Designing an antibody Fv against a DUF2116 family protein

The antibody covers a mixed surface on its target, a bacterial DUF2116 family Zn-ribbon domain-containing protein. Strands supply threonines, aromatic rings and basic side chains, the neighbouring loops add more lysine and arginine, and helical segments contribute tyrosine and methionine. Every structure and every effect on binding described here comes from computational prediction, with nothing measured.

Target sequence: MKKCPVCESVIVGRTDKKFCSAKCKSVHQYETRQQTEAFYLEVDRQLKINRKILKTYNYKGYTTVRKSALLNDGFNPGFFTHYWKNSRGDVYFFVYDYGFLDLKKSGKNKYLIVQWQEYMRK

Starting Fv: VH: QVQLVQSGAEVKKPGASVKVSCKAFGYTSTDYYTHWVRQAPGQGLEWVGWINLKDGKTRYAQKFQGRVTMTRDTSISTAYMELSRLRSDDTAVYYCARSPIPTPYLFGSWGQGTMVTVSS VL: DIQMTQSPSSVSASVGDRVTIACQASQYIGDSVNWYQQRPGKAPQLLISADDVLESGVPSRFSGSGSGTDFTLTINSLQPEDFATYYCQQYRIDPLTFGGGTKLEIK

HC and LC mark residues of the antibody's heavy and light chains, and residues without a chain label belong to the target. Numbering runs sequentially along each chain and follows no antibody scheme. Each round makes substitutions in the reference, meaning the best design so far, and is judged against it. The starting Fv is the first reference.

Round 1 combines HC Ile101Met, HC Pro102Lys and HC Pro104Val in CDR-H3, and the variant is predicted to bind far worse. In the reference, HC Ile101 lies against target Trp84 and Tyr119, HC Pro102 nestles among Trp84, Tyr92, Val114 and Met120, and HC Pro104 rests on Tyr62. The variant cannot be placed reliably on the target. A charge in a hydrophobic pocket and the loss of loop-stiffening prolines are plausible causes, but their effects cannot be separated.

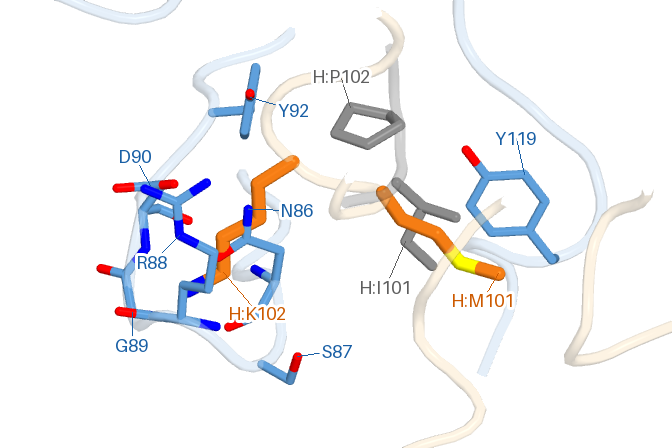
HC Pro102Lys and HC Ile101Met are laid onto the earlier pose, with old side chains in gray, new ones in orange and target residues, including Asn86, Tyr92 and Tyr119, in blue. Here and below, any dashes link polar atoms that lie close in one sampled model; a bond that most other predictions lack is treated as absent in the text.

Round 2 makes HC Ile101Leu alone, which is predicted to boost binding. Leucine keeps the backbone hydrogen bond to target Asn86 and the contact with Tyr119, while giving up the contact with Trp84. The contacts do not explain the gain, though moving the side-chain branch away from the backbone may ease the loop's conformation. This variant becomes the reference.

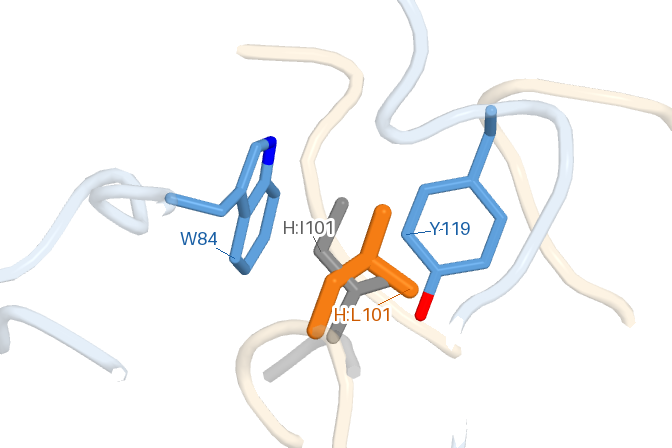
HC Ile101Leu is shown with target Trp84 and Tyr119.

Round 3 tries HC Pro100Asp in CDR-H3, and it is predicted to diminish binding sharply. The proline leans on target Arg88, whereas the aspartate variant has no dependable modelled position. An acid beside an arginine looks attractive on paper, but a salt bridge needs suitable reach and direction. This position may be better served by a nonpolar group lying along the arginine.

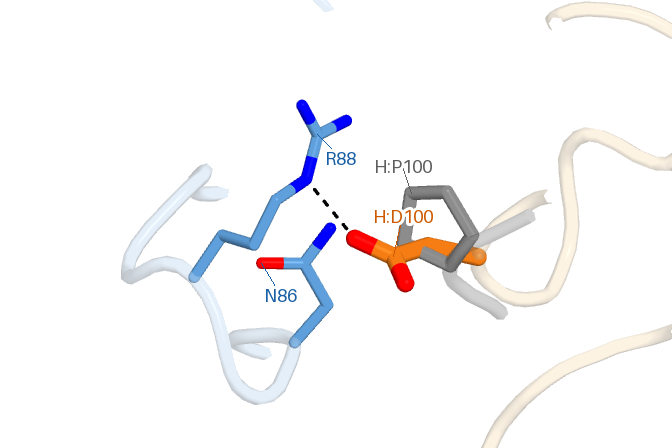
HC Pro100Asp is shown with target Asn86 and Arg88.

Round 4 introduces LC Ile93Asp in CDR-L3, leaving predicted binding about the same. Isoleucine only grazes target Lys60, and aspartate makes fuller contact without forming a salt bridge. Water may screen the attraction between these charges. The substitution is not kept at this point.

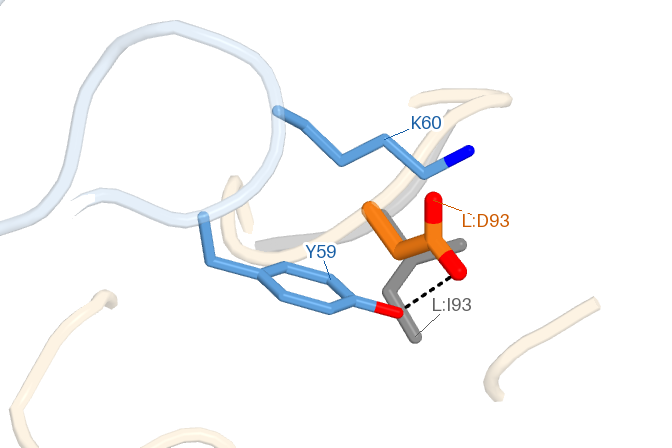
LC Ile93Asp is shown with target Tyr59 and Lys60.

In round 5, HC Pro102Leu gives a variant predicted to bind much worse. The proline's seat among target Trp84, Tyr92, Val114 and Met120 gives way to a complex too uncertain to interpret. Leucine is also hydrophobic, so that property alone seems insufficient. The site probably depends on proline's compact ring, its constrained backbone, or both.

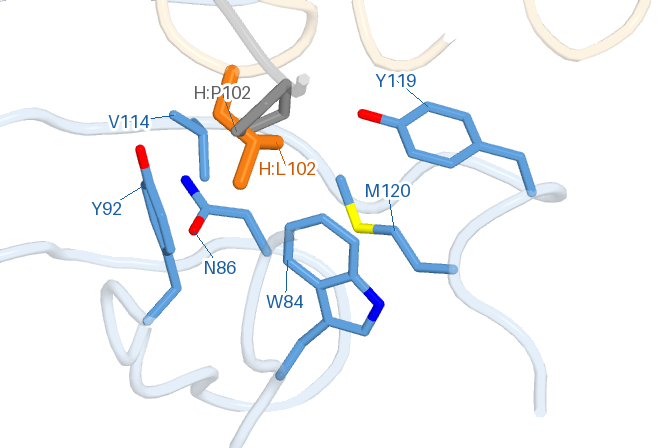
HC Pro102Leu is shown among target Trp84, Tyr92, Val114 and Met120.

Round 6 brings together HC Lys54Arg in CDR-H2, HC Tyr105Phe in CDR-H3 and LC Ile93Asp, a set predicted to boost binding. Arginine lies against target Tyr119 as lysine did. Phenylalanine keeps the contact with Leu112 and adds Tyr62, and the aspartate again meets Lys60. Elsewhere, HC Tyr33 gains a hydrogen bond to Tyr119, while HC Pro102 loses touch with Val114 and HC Thr103 with Leu112.

A ring without a hydroxyl may suit the nonpolar patch around target Leu112. Since LC Ile93Asp made little difference alone, the heavy-chain changes are the likelier contributors, but neither is isolated. All three pass into the new reference.

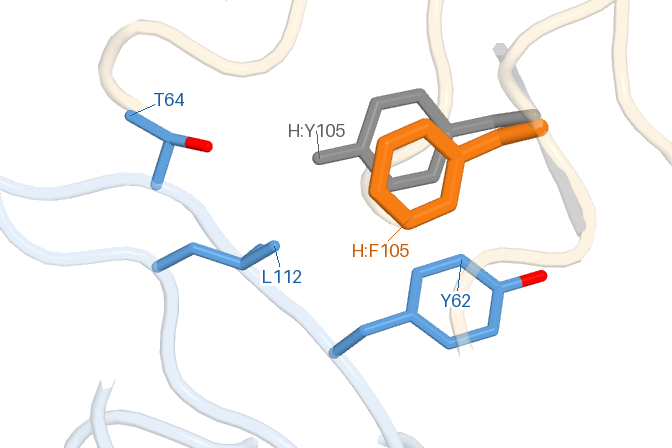
HC Tyr105Phe is shown with target Tyr62, Thr64 and Leu112.

Round 7 pairs HC Pro102Asn with LC Asp52Glu in CDR-L2, and the result is predicted to bind far worse. In the reference, the proline contacts target Trp84, Tyr92 and Met120, while LC Asp52 hydrogen-bonds to Ser106 and the Gly107 backbone and forms a salt bridge with Lys110. No trustworthy arrangement emerges for the variant. Losing the proline could be enough, given round 5, although the longer glutamate might also upset a closely fitted polar network.

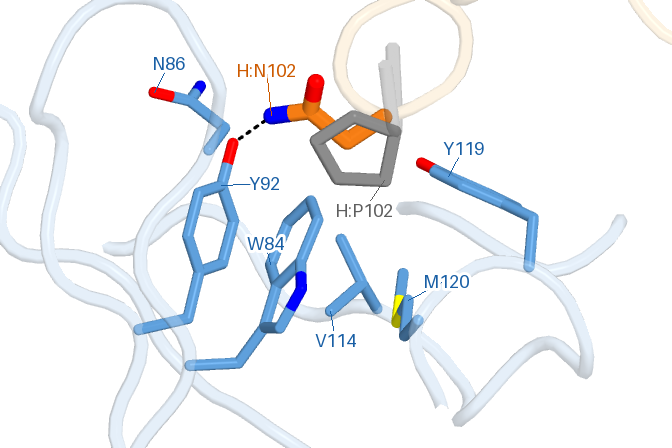
HC Pro102Asn is shown with target Trp84, Asn86, Tyr92 and Met120.

Round 8 installs tyrosines through HC Asp55Tyr in CDR-H2, HC Pro104Tyr and LC Asp93Tyr, which together are predicted to diminish binding greatly. The new rings meet the same target neighbours as their predecessors, Tyr119, Tyr62 and Lys60 respectively, with closer contact at Tyr119. CDR-H3 makes further contacts with Tyr62, but HC Tyr33 loses its hydrogen bond to Tyr119 and LC Tyr91 its packing against Thr64. Added bulk or the missing proline may distort the fit, though no single substitution can be blamed.

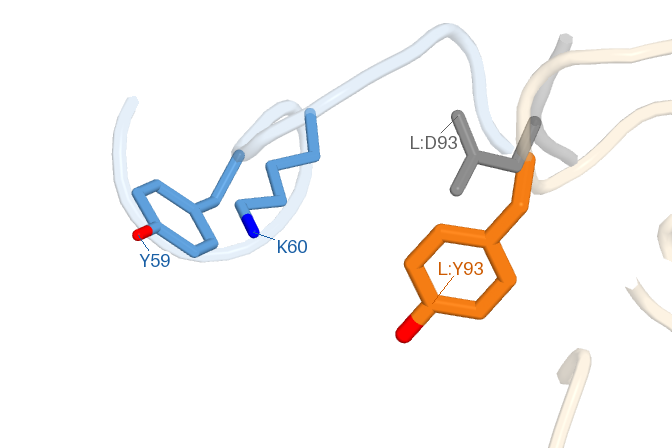
LC Asp93Tyr is shown with target Tyr59 and Lys60.

Round 9 turns to CDR-H1 with HC Asp31Leu, and this variant is predicted to bind worse. Aspartate sits against target Ser87, whereas leucine reaches Trp84 and leaves Ser87 to HC Tyr32. The hydrogen bond from HC Tyr33 to Tyr119 disappears, as do the contacts of LC Asp31 with Thr64. A locally reasonable hydrophobic contact may therefore shift the Fv at a cost to the other chain.

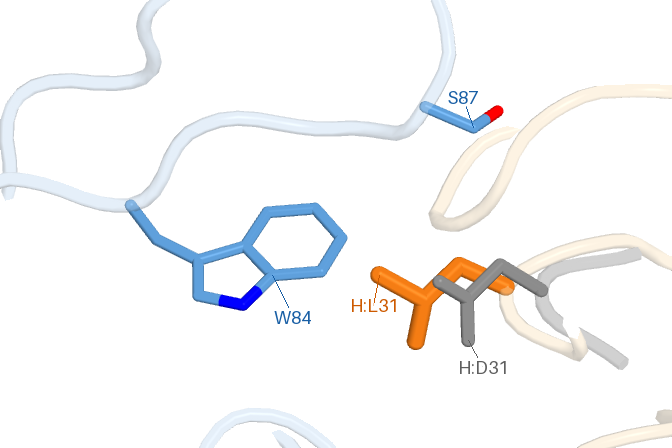
HC Asp31Leu is shown with target Trp84 and Ser87.

Round 10 couples HC Pro100Leu with HC Gly108Glu in CDR-H3, and the pair is predicted to boost binding. Leucine preserves the packing against target Arg88. Glutamate forms a salt bridge with that same arginine, where glycine had no lasting contact, and LC Arg92 picks up a hydrogen bond to the Tyr57 backbone.

Set beside round 3, this suggests that target Arg88 is best met by a nonpolar residue at HC position 100 and an acid reaching in from HC position 108. Their separate contributions are unknown, and both are carried forward as the reference.

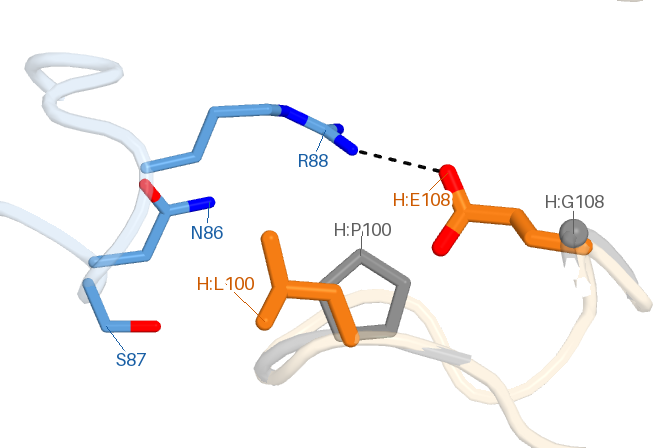
HC Pro100Leu and HC Gly108Glu are shown with target Asn86, Ser87 and Arg88.

Round 11 makes HC Leu53Phe in CDR-H2 along with LC Asp31Asn and LC Ser32Ala in CDR-L1, a combination predicted to diminish binding. HC position 53 has no consistent target contact before or after. The asparagine still hydrogen-bonds to target Thr64 but, being neutral, cannot keep aspartate's salt bridges to Arg66 and Lys110. Alanine lacks the hydroxyl that serine offered the Thr64 backbone. These polar losses are a likely explanation, although the round isolates neither.

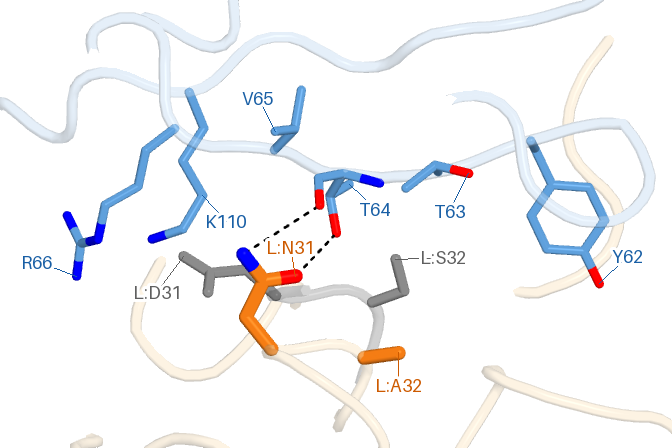
LC Asp31Asn and LC Ser32Ala are shown with target residues including Thr64, Arg66 and Lys110.

In round 12, the Fv carrying LC Tyr91Val in CDR-L3 is predicted to bind worse. Tyrosine lies against target Tyr62 and Thr64 and hydrogen-bonds to the threonine, while the short valine only brushes Tyr62. LC Asp31 also loses its backbone hydrogen bond with Thr64 and its salt bridge to Arg66. The large ring may help seat the light chain on this strand.

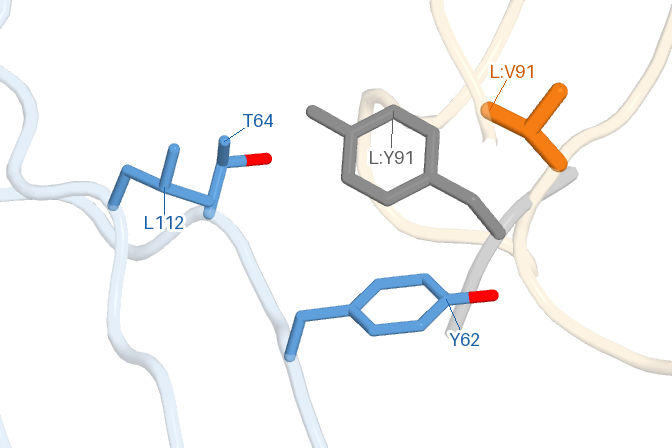
LC Tyr91Val is shown with target Tyr62, Thr64 and Leu112.

Round 13 tests LC Asp51Asn in CDR-L2, which is predicted to diminish binding. The salt bridge to target Lys110 is replaced by glancing contact with Arg66 and Lys110, and LC Arg92 no longer rests on Thr63. Aspartate and asparagine are nearly the same size, so this is fairly direct evidence that negative charge matters here.

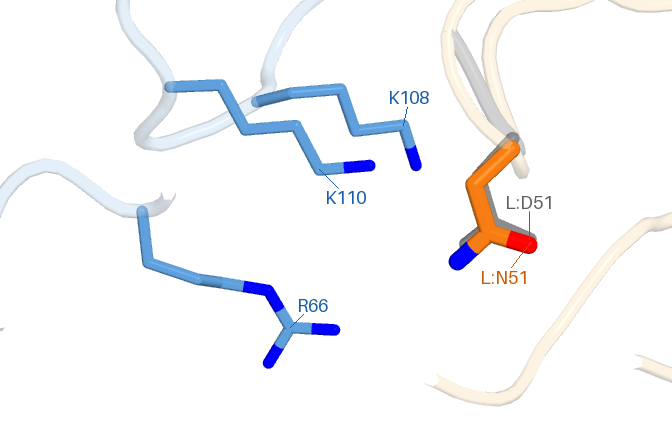
LC Asp51Asn is shown with target Arg66, Lys108 and Lys110.

Round 14 makes LC Val53Ala in CDR-L2, and predicted binding is essentially unchanged. Valine touches target Lys105 and Ser106, while alanine reaches only Lys105, and LC Ala50 loses contact with Thor64. This packing appears to contribute little. The reference keeps its valine.

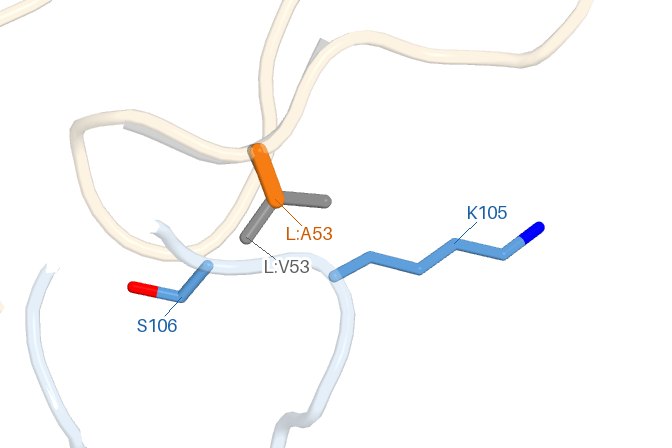
LC Val53Ala is shown with target Lys105 and Ser106.

Round 15 joins HC Tyr33Met in CDR-H1 to LC Arg92Val in CDR-L3, giving a design predicted to bind worse. Methionine offers no stable contact in place of the tyrosine's hydrogen bond to target Tyr119. Valine gives up the arginine's hydrogen bond to the Tyr57 backbone and its packing against Thr63, forming a main-chain hydrogen bond with Gly61 instead. That exchange apparently falls short, though either substitution could carry the penalty.

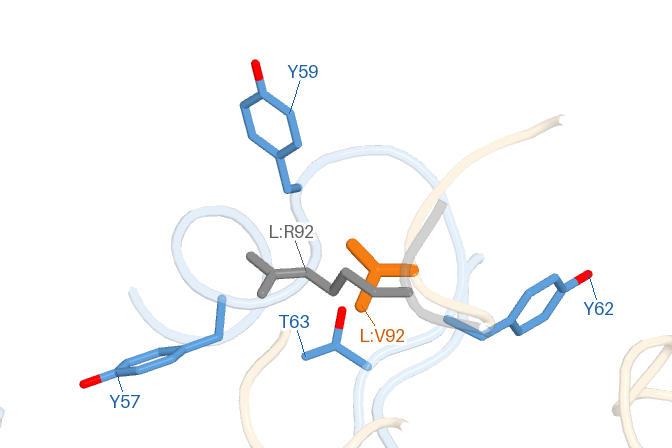
LC Arg92Val is shown with target Tyr57, Tyr59, Tyr62 and Thr63.

Round 16 applies HC Leu100Phe and HC Leu101Phe, which are predicted to diminish binding severely. Like the leucines, the phenylalanines contact target Arg88 and Tyr119, and the backbone hydrogen bond to Asn86 survives. Target Ser87 trades its contact with HC Asp31 for a hydrogen bond to HC Tyr27. Such small changes do not account for so large a drop, although adjacent rigid rings might crowd the loop.

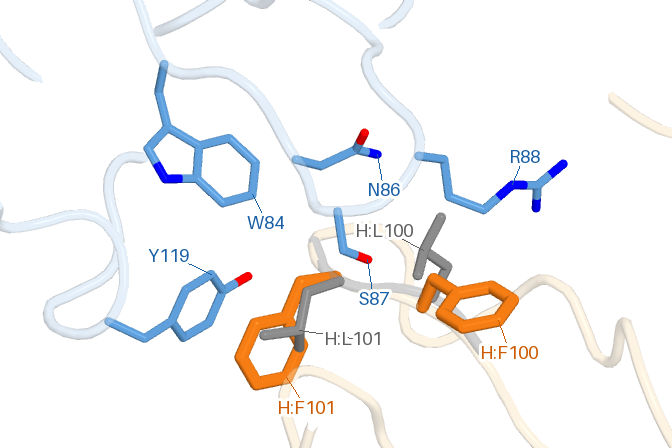
HC Leu100Phe and HC Leu101Phe are shown with target Trp84, Asn86, Arg88 and Tyr119.

Round 17 combines HC Asp55Tyr, LC Ala50Tyr in CDR-L2 and LC Tyr91Phe, and the variant is predicted to bind about as well as the reference. Where HC Asp55 only skimmed target Tyr119, the tyrosine lies against Glu118 and Tyr119 and hydrogen-bonds to their backbones. LC Tyr50 keeps alanine's contacts and adds Leu103 and Leu112. However, LC Phe91 loses the tyrosine's hold on Tyr62 and Thr64, and LC Asp31 and LC Ser32 lose their hydrogen bonds to Thr64. Gains and losses may cancel, and the reference stands.

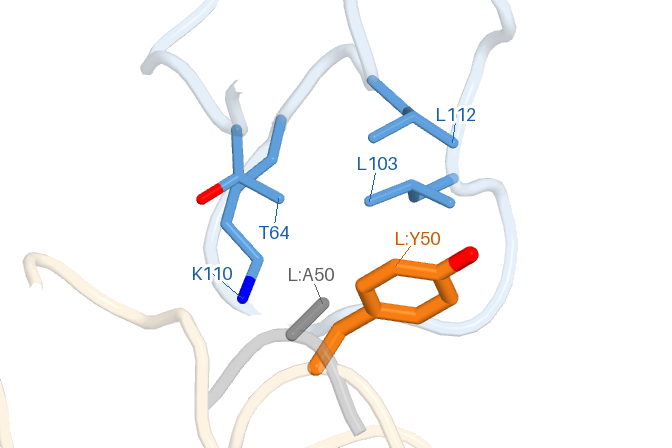
LC Ala50Tyr is shown with target Thr64, Leu103, Lys110 and Leu112.

The best design of the series is the one from round 10. It differs from the start by HC Lys54Arg, HC Pro100Leu, HC Ile101Leu, HC Tyr105Phe, HC Gly108Glu and LC Ile93Asp. It is predicted to bind far better than the starting Fv, and its interface is modelled with confidence.

Final Fv: VH: QVQLVQSGAEVKKPGASVKVSCKAFGYTSTDYYTHWVRQAPGQGLEWVGWINLRDGKTRYAQKFQGRVTMTRDTSISTAYMELSRLRSDDTAVYYCARSLLPTPFLFESWGQGTMVTVSS VL: DIQMTQSPSSVSASVGDRVTIACQASQYIGDSVNWYQQRPGKAPQLLISADDVLESGVPSRFSGSGSGTDFTLTINSLQPEDFATYYCQQYRDDPLTFGGGTKLEIK

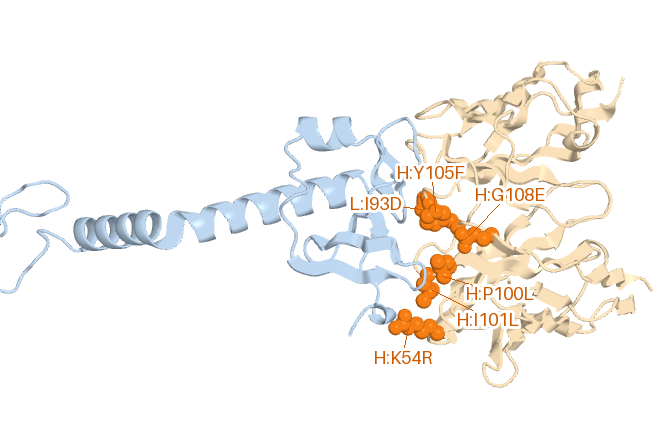
The whole final complex is shown with the target in pale blue, the binder in pale orange and the side chains that differ from the start as orange spheres.

On the heavy chain, the predictions favor a closely fitted, largely nonpolar CDR-H3. HC Pro102 sits among target Trp84, Tyr92 and Met120, HC Leu101 meets Tyr119, and HC Pro104 and HC Phe105 together cover Tyr62 and Leu112. HC Leu100 and HC Glu108 are favored as a pair around Arg88. The hydrogen bond from HC Tyr33 to Tyr119 also seems worth preserving, since it is absent from several poorer variants.

On the light chain, they favor acids facing the target's basic patch, with LC Asp31, LC Asp51 and LC Asp52 around Lys110 and LC Asp31 also reaching Arg66. Hydrogen-bonding side chains suit the nearby surface, with LC Ser32 and LC Tyr91 at Thr64 and LC Arg92 at the Tyr57 backbone. LC position 53 tolerates alanine, and LC position 93 accepts either isoleucine or aspartate.

The predictions argue against replacing HC Pro102, placing aspartate at HC position 100 or leucine at HC position 31, making HC positions 100 and 101 both phenylalanine, neutralizing the light-chain acids near target Lys110, and shrinking LC Tyr91. They favor new contacts that preserve the fit of CDR-H3 and the light chain's polar network.